# Designing a minibinder against a DUF427 protein

The target is a DUF427 domain-containing protein from Rhodospirillales: MPTAIWKKAILAESKIIAHVEGNAYFPLKTVNSKFVRANPSLHKTFCHWKGFASYFDVIVGKDINIGAAWEYKKPYKEAYIIKNHIAFWNGVEIIDAPSGRGLVEGTPSEKFCKSGWESLCWLIRHSENDTLDHNDLLEHTGLTKDQFDEAWNIPDVARYAKRYRWRIQSRTPLLLKRCKGKPINPR

The starting binder has 64 residues: MSSDASIFLDIEKQRITIEYGGKRYEFRERDVEFIDPDDDEAVVRLRVRRKGHRSELAVLEFKV

Folding the sequences together gives this model.
């Protein structure tokens, strides 16, 4: 049975596991809450197709593994598979789980600048506008200028924008324009 | 026979793999719709359509 262990404590144990990007996600109801505590003071991280991750500390006796687990509380539709699930990293051992079948290898998340690109991806997926520009990013996403400047330095931005019927009309300043035809919703 | 299930989503390869009952089932992402599991009974719920068999929809539910 798949099990998450840290400092000899069983953090979660479940016969049902979702595997996404090489991470084993345990149903939240299978988590031993005495060892896993939400830490809302940690910054959320953004994934362009999963949404915002919230972080947990893992606590075993006097030992604390800060931010060693995460959850997407309000995942986007493509990530509903992991809604109400938790994943672990940073020295937490996962045992008796099937190996990822190359699901981690070559993932775009390893190649992306984390904050600016991720927020741009969120707008690309969810906006119903015909254009997105520099001001739209700053006003609607709360991105800092540095986060925004990171977004268009990612070589793959055009590939993601094209999937959702956007074309990059300009990179400096950033301007996306919806292609002709009917808008495509994500699956 | 194990009732364990592992559901793999590869967003880059647009592929879903389900390992259940010692068998492996593969689907294209376009033929699978993940459903909001707002029901406390199921931890993962999805709708599956086989390629070329649009009338063969099935809802799969995985429960702990």
């Amino acid at each position: 049975m798949p099990t998450a262990i840290w400092k000899k404590a069983i953090l979660a144990e479940s016969k049902i596991i979702a595997h996404v990007e090489g991470n084993a996600y345990f149903p939240l109801k299978t988590v031993n809450s005495k060892f896993v505590r939400a830490n809302p003071s940690l910054h959320k991280t953004f994934c362009h197709w999963k949404g915002f991750a919230s972080y947990f500390d893992v606590i075993v006796g006097k030992d604390i593994n800060i931010g060693a687990a995460w959850e997407y509380k309000k995942p986007y539709k493509e990530a509903y598979i992991i809604k109400n699930h938790i994943a672990f990293w940073n020295g937490v051992e996962i045992i008796d789980a099937p190996s990822g079948r190359g699901l981690v290898e070559g993932t775009p998340s390893e190649k992306f600048c984390k904050s600016g690109w991720e927020s741009l991806c969120w707008l690309i997926r969810h906006s119903e506008n015909d254009t997105l520009d520099h001001n739209d990013l700053l006003e609607h996403t709360g991105l800092t200028k540095d986060q925004f400047d990171e977004a268009w330095n990612i070589p793959d931005v055009a590939r993601y924008a094209k999937r959702y019927r956007w074309r990059i009309q300009s990179r400096t300043p950033l301007l996306l324009k919806r292609c002709k035809g009917k808008p495509i919703n994500p699956r | 026979m194990s009732s364990d299930a592992s559901i793999f989503l590869d967003i880059e390869k647009q592929r879903i793999t389900i390992e259940y009952g010692g068998k492996r089932y593969e689907f294209r992402e376009r033929d699978v719709e993940f459903i909001d599991p707002d029901d406390d009974e199921a931890v993962v719920r999805l709708r599956v359509r086989r390629k070329g068999h649009r009338s063969e929809l099935a809802v799969l539910e995985f429960k702990v």

The binder's first strand pairs through backbone hydrogen bonds with target Lys15, Ile17 and His19. Binder side chains also meet target Trp49, a patch around Ile16, Pro27 and Lys29, and a region comprising Tyr80, Ile81 and Lys83.

All structures and binding effects here are inferred by computation, not observed. Mutations are always in the binder, and each mutant is compared with the parent sequence, the best design so far.

## Mutant 1

The binder is altered by Arg30Glu, and its predicted grip on the target loosens. Loop residue Arg30 has no steady target contact, yet the mutant cannot be placed reliably. The contacts do not explain this, and the parent sequence stays.

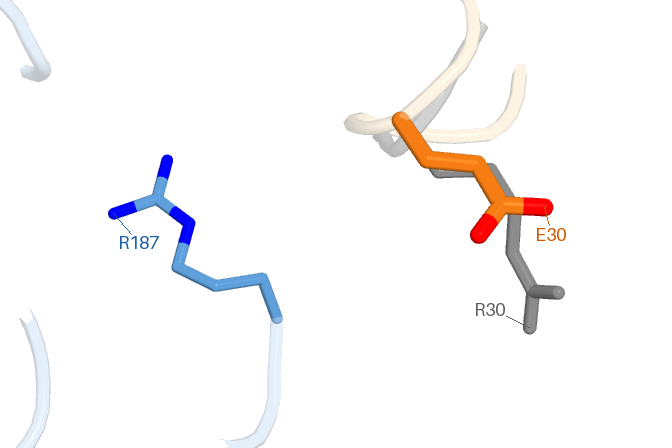
Arg30Glu with target Arg187; close-ups show old side chains in gray, new ones in orange and target residues in blue. In every panel, a dashed line is a polar contact in that particular model; some don't hold up in repeat predictions, and the text doesn't count them.

## Mutant 2

Note on Ile11His: predicted binding goes up. In this loop, isoleucine rests against target Trp49, whereas histidine reaches both Trp49 and Glu78. A polar ring plausibly suits a spot shared by an aromatic and an acidic side chain. This becomes the parent sequence.

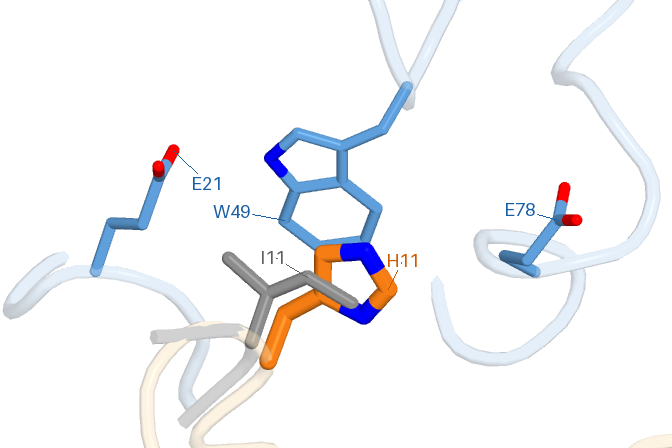
Ile11His with target Glu21, Trp49 and Glu78.

## Mutant 3

Carrying Phe8Met, Glu12Ala and Phe62Tyr, the modelled complex appears far less stable than the parent's. No dependable binding arrangement emerges. In the parent, strand residues Phe8 and Phe62 cover target His19 and Pro98, and target Ile16, respectively, while Glu12 has no lasting contact. Either ring change could be responsible.

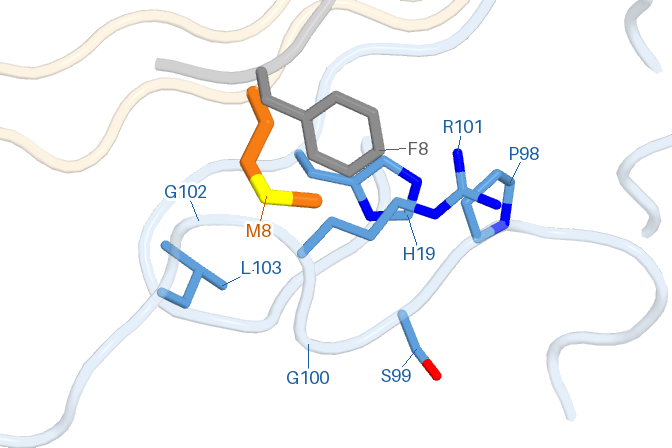
Phe8Met with target His19 and Pro98 through Leu103.

## Mutant 4

Ile7Thr, Glu12Asp and Lys63Phe together greatly loosen the predicted grip, leaving the binder's placement uncertain. Ile7 belongs to the paired strand and leans on target Ile81, which a smaller, polar threonine might cover poorly. Glu12 lacks a steady contact and Lys63 only grazes target Ile16, but no mutation is isolated here.

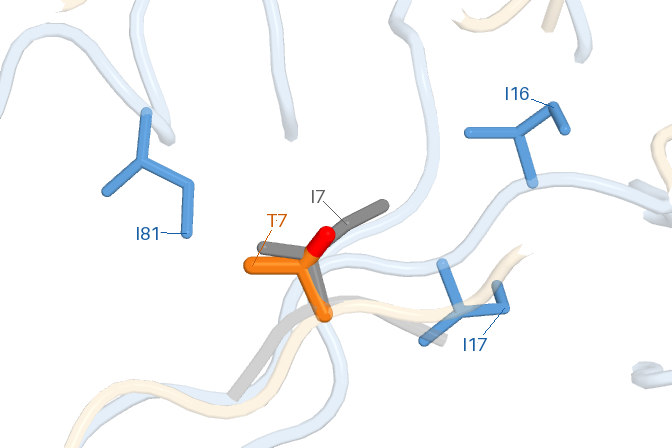
Ile7Thr, overlaid on the earlier pose, with target Ile16, Ile17 and Ile81.

## Mutant 5

Note on Asp4Thr, Phe34Asp and Val43Ala: predicted binding goes down. Thr4 keeps target Lys15 and adds Pro2, but Asp34 gives up the phenylalanine's packing against target Tyr80 and Ile81. Valine meets target Ile16, Pro27 and Lys29, whereas Ala43 merely brushes Ile16.

The binder shifts, and its Asp36 loses a salt bridge to target Lys83. New contacts, including a bridge from binder Asp40 to target Lys29, apparently do not compensate.

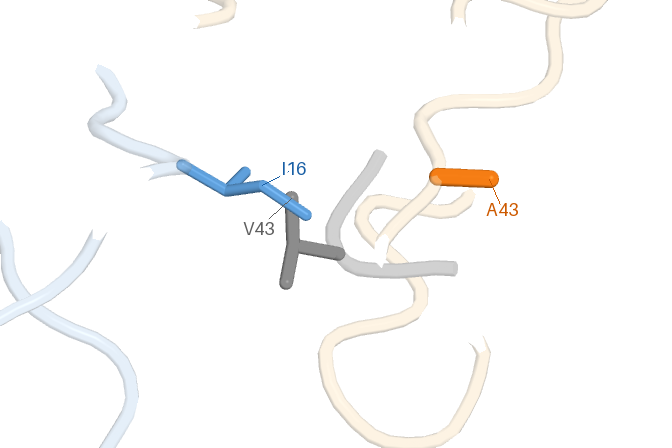
Val43Ala with target Ile16, the old binder overlaid on the new pose.

## Mutant 6

With His11Gly, the modelled complex appears much less stable, and its geometry is uncertain. Glycine offers no side chain to target Trp49 and Glu78, and may also make the loop floppier. The parent keeps His11.

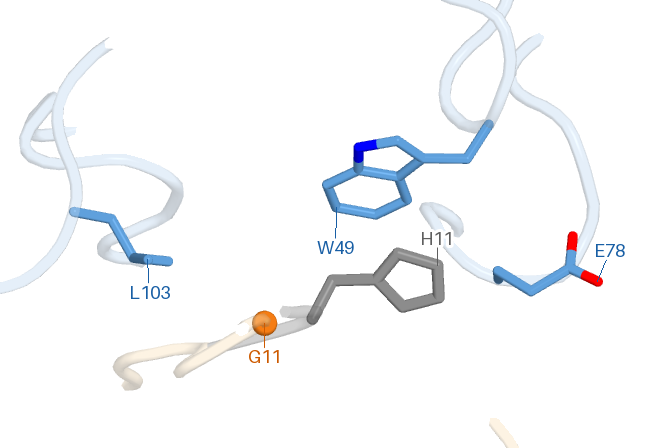
His11Gly, overlaid on the earlier pose, with target Trp49, Glu78 and Leu103.

## Mutant 7

The binder is altered by Phe62Tyr alone, and its predicted grip weakens drastically. No convincing pose remains. Phe62 lies against target Ile16, so the added hydroxyl may be crowded or stranded in nonpolar surroundings. This mutation could by itself account for mutant 3.

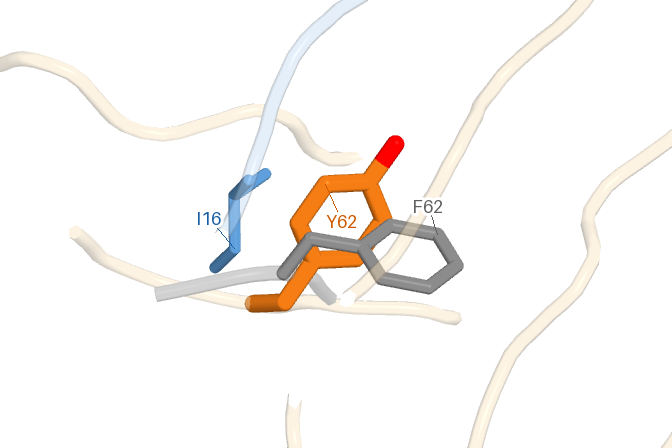
Phe62Tyr with target Ile16.

## Mutant 8

Note on Leu9His, Phe34Tyr and Asp40Gly: predicted binding drops steeply. His9 retains leucine's backbone bond to target His19 and its neighbors Trp49 and Ile81, but brings polar atoms into that greasy spot. Tyr34 loses target Tyr80 and scarcely reaches Ile81, while Gly40 forfeits a faint contact with target Lys29.

Binder Val43 also leaves target Ile16 and Pro27. Poorer hydrophobic packing is a likely cause, though the blame cannot be divided.

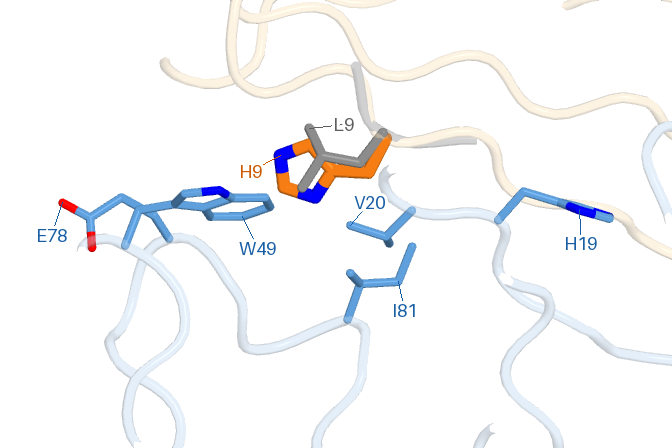
Leu9His with target His19, Val20, Trp49, Glu78 and Ile81.

## Mutant 9

Carrying Asp36Glu, Val43Ala and Val64Gln, the modelled complex appears less stable. Glu36 preserves the salt bridge to target Lys83 and adds a hydrogen bond to Tyr80. Gln64 bonds to target Ser14, and binder Asp38 and Asp39 gain polar contacts too.

However, positions 43 and 64 both let go of target Ile16 and Pro27. The extra polar bonds seem not to repay that lost nonpolar cover.

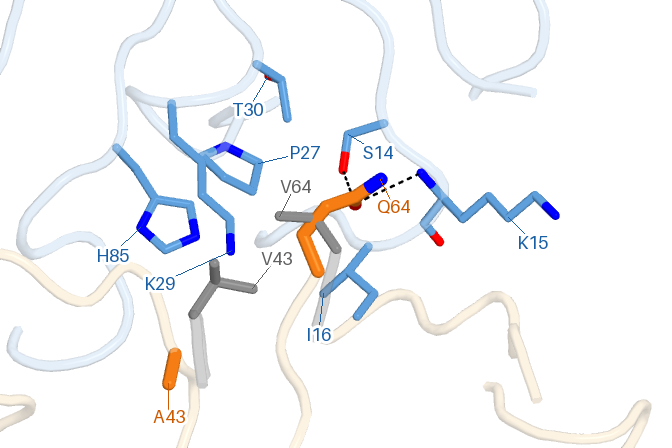
Val64Gln and Val43Ala with target Ser14, Ile16, Pro27, Lys29, Thr30 and His85.

## Mutant 10

Ser6Asp, Phe34Glu and Asp36Glu loosen the predicted grip severely, and the binder finds no well-defined position. Ser6 normally sits against target Pro98, and Asp36 pairs with target Lys83. As in mutant 5, an acid replaces the ring covering target Tyr80 and Ile81, a plausible but unisolated cause.

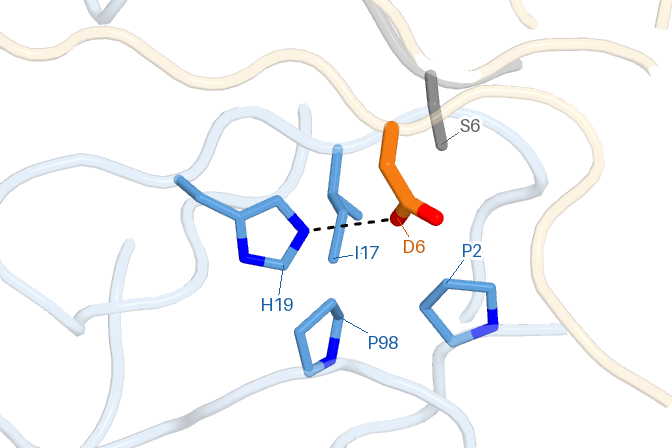
Ser6Asp with target Pro2, Ile17, His19 and Pro98.

## Mutant 11

Note on Glu12Asp, Phe62Ser and Lys63Glu: predicted binding falls sharply, with no trustworthy pose. Glu12 and Lys63 have little or no target contact, whereas serine removes the ring resting on target Ile16. Together with mutant 7, this suggests that position 62 needs a large, wholly nonpolar side chain.

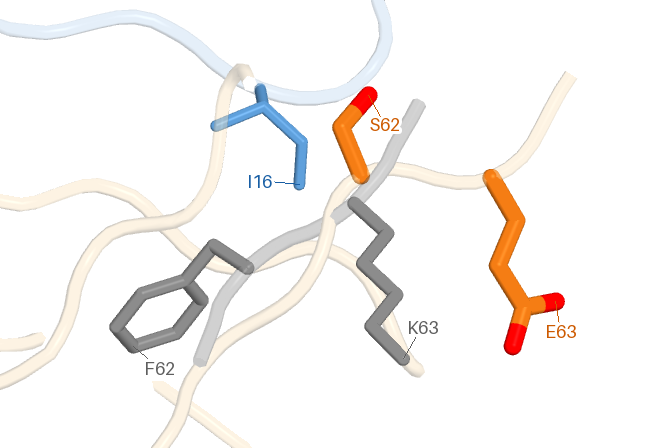
Phe62Ser and Lys63Glu, overlaid on the earlier pose, with target Ile16.

## Mutant 12

With Phe8Gln, Gln14Glu and Asp39Ser, the modelled complex appears far less stable and has no settled arrangement. Of the original residues, only Phe8 steadily touches the target, at His19 and Pro98. Losing its ring is the natural suspect, although indirect effects remain possible.

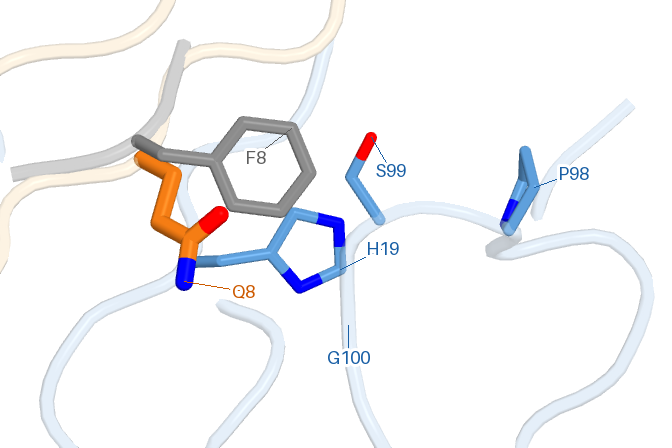
Phe8Gln with target His19, Pro98, Ser99 and Gly100.

## Mutant 13

The binder is altered by Gln14Gly, Arg30Glu and Asp39Asn, and its predicted grip tightens. None of these positions steadily touches the target before or after, but binder Asp38 gains a hydrogen bond to target Asn84, perhaps through a change in loop shape.

Arg30Glu was unfavorable alone in the starting design, so its effect may depend on context. All three mutations enter the parent sequence.

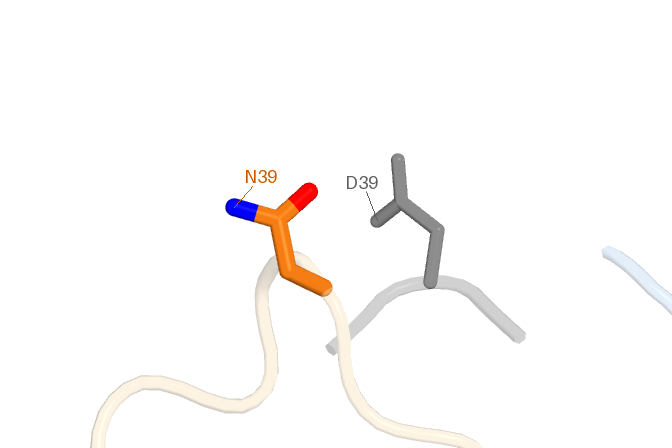
Asp39Asn, the old binder overlaid on the new pose, with no target residue close enough to draw.

## Mutant 14

Note on Ser3Pro, Phe8Tyr and Glu29Asn: predicted binding declines. Pro3 trades a slight contact with target Lys15 for Pro2, Tyr8 keeps target His19 but loses Pro98, and Asn29 drops a marginal contact with target Glu78. The binder moves, and its Asp38 loses both a salt bridge to target Lys83 and the bond to Asn84, which may contribute.

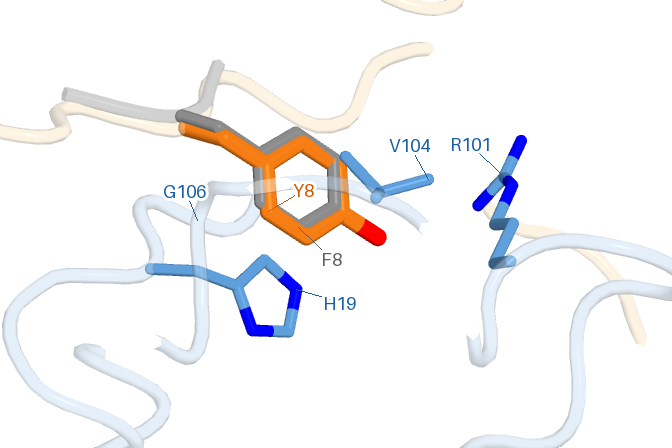
Phe8Tyr with target His19, Arg101, Val104 and Gly106, the old binder overlaid on the new pose.

## Mutant 15

Carrying Ser2Val, Asp4Lys and Asp38Leu, the modelled complex appears much less stable, and the binder's location is unresolved. Ser2 has no regular partner, but Asp4 adjoins target Lys15, which could repel a lysine. Leu38, meanwhile, cannot reproduce aspartate's polar links to target Lys83 and Asn84.

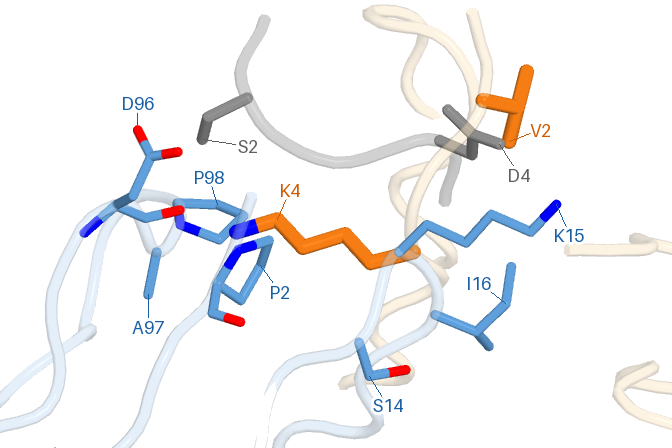
Asp4Lys and Ser2Val, overlaid on the earlier pose, with target Pro2, Ser14 through Ile16 and Asp96 through Pro98.

## Mutant 16

Asp4Phe, Ser6Asn and Lys63Phe tighten the predicted grip. Phe4 keeps target Lys15 and adds Met1, both of which offer nonpolar stretches to a ring. Where serine makes only glancing contacts in the parent, Asn6 hydrogen-bonds to target His19 and nestles against it and Pro98. Phe63, like the lysine, just skims target Ile16.

All three join the parent sequence, sharing the credit. Since Lys63Phe is tolerated here, Ile7Thr or Glu12Asp more likely explains mutant 4.

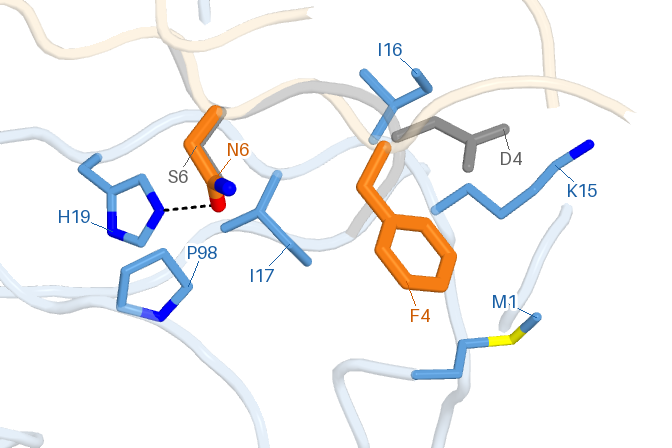
Ser6Asn and Asp4Phe with target Met1, Lys15, Ile16, Ile17, His19 and Pro98.

## Mutant 17

Note on Val43Ala alone: predicted binding goes down. Valine spans target Ile16, Pro27 and Lys29, while alanine hardly reaches Ile16. Binder Leu9 also loses target Ile81 and binder Phe34 loses Tyr80, despite new contacts elsewhere. Valine's bulk probably helps seat the binder, consistent with mutants 5 and 9, so it stays.

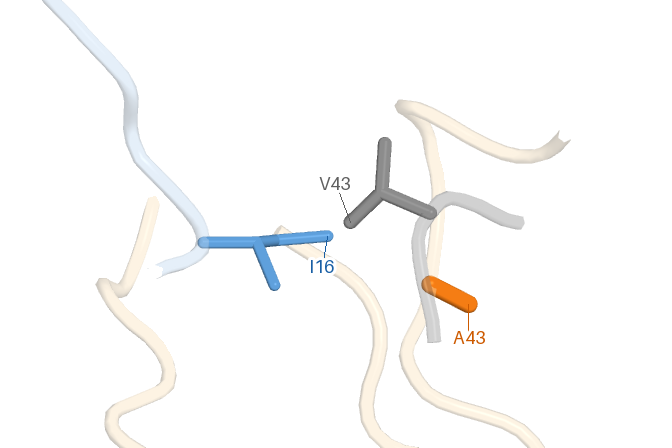
Val43Ala with target Ile16, the old binder overlaid on the new pose.

## The resulting design

The best design is mutant 16, which carries Asp4Phe, Ser6Asn, Ile11His, Gln14Gly, Arg30Glu, Asp39Asn and Lys63Phe. It is predicted to bind far better than the starting binder, with a confidently modelled interface.

Its sequence is: MSSFANIFLDHEKGRITIEYGGKRYEFREEDVEFIDPDNDEAVVRLRVRRKGHRSELAVLEFFV

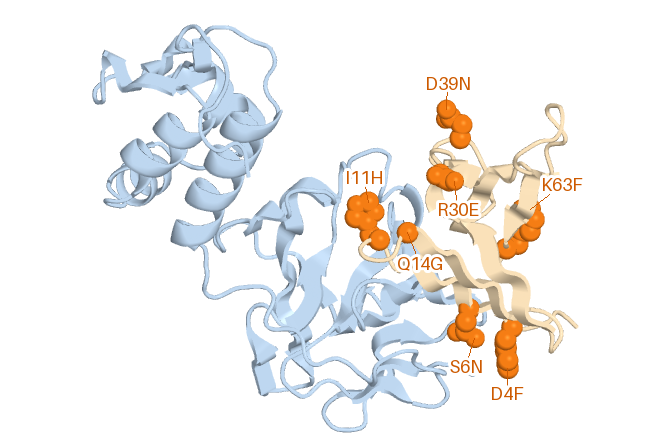
The final complex, with the target pale blue, the binder pale orange and side chains that differ from the start as orange spheres.

## What this target wants

The predictions favor a binder strand whose Ala5, Ile7 and Leu9 pair with the backbone of target Lys15, Ile17 and His19, supported by hydrophobic side chains. Binder Val43, Phe62 and Val64 cover target Ile16. Binder Ile7, Leu9 and Phe34 cover target Ile81, and Phe8 lies against target His19.

Polar groups are favored where they have partners: binder His11 beside target Trp49 and Glu78, Asn6 at target His19, and Asp36 and Asp38 at target Lys83. Binder Phe4 fits beside target Met1 and Lys15.

Single mutations argue most directly against glycine at binder position 11, alanine at 43 and tyrosine at 62. With less certainty, the combined mutations advise against replacing Phe8 or Phe34, placing lysine beside target Lys15, or trading hydrophobic cover for extra hydrogen bonds.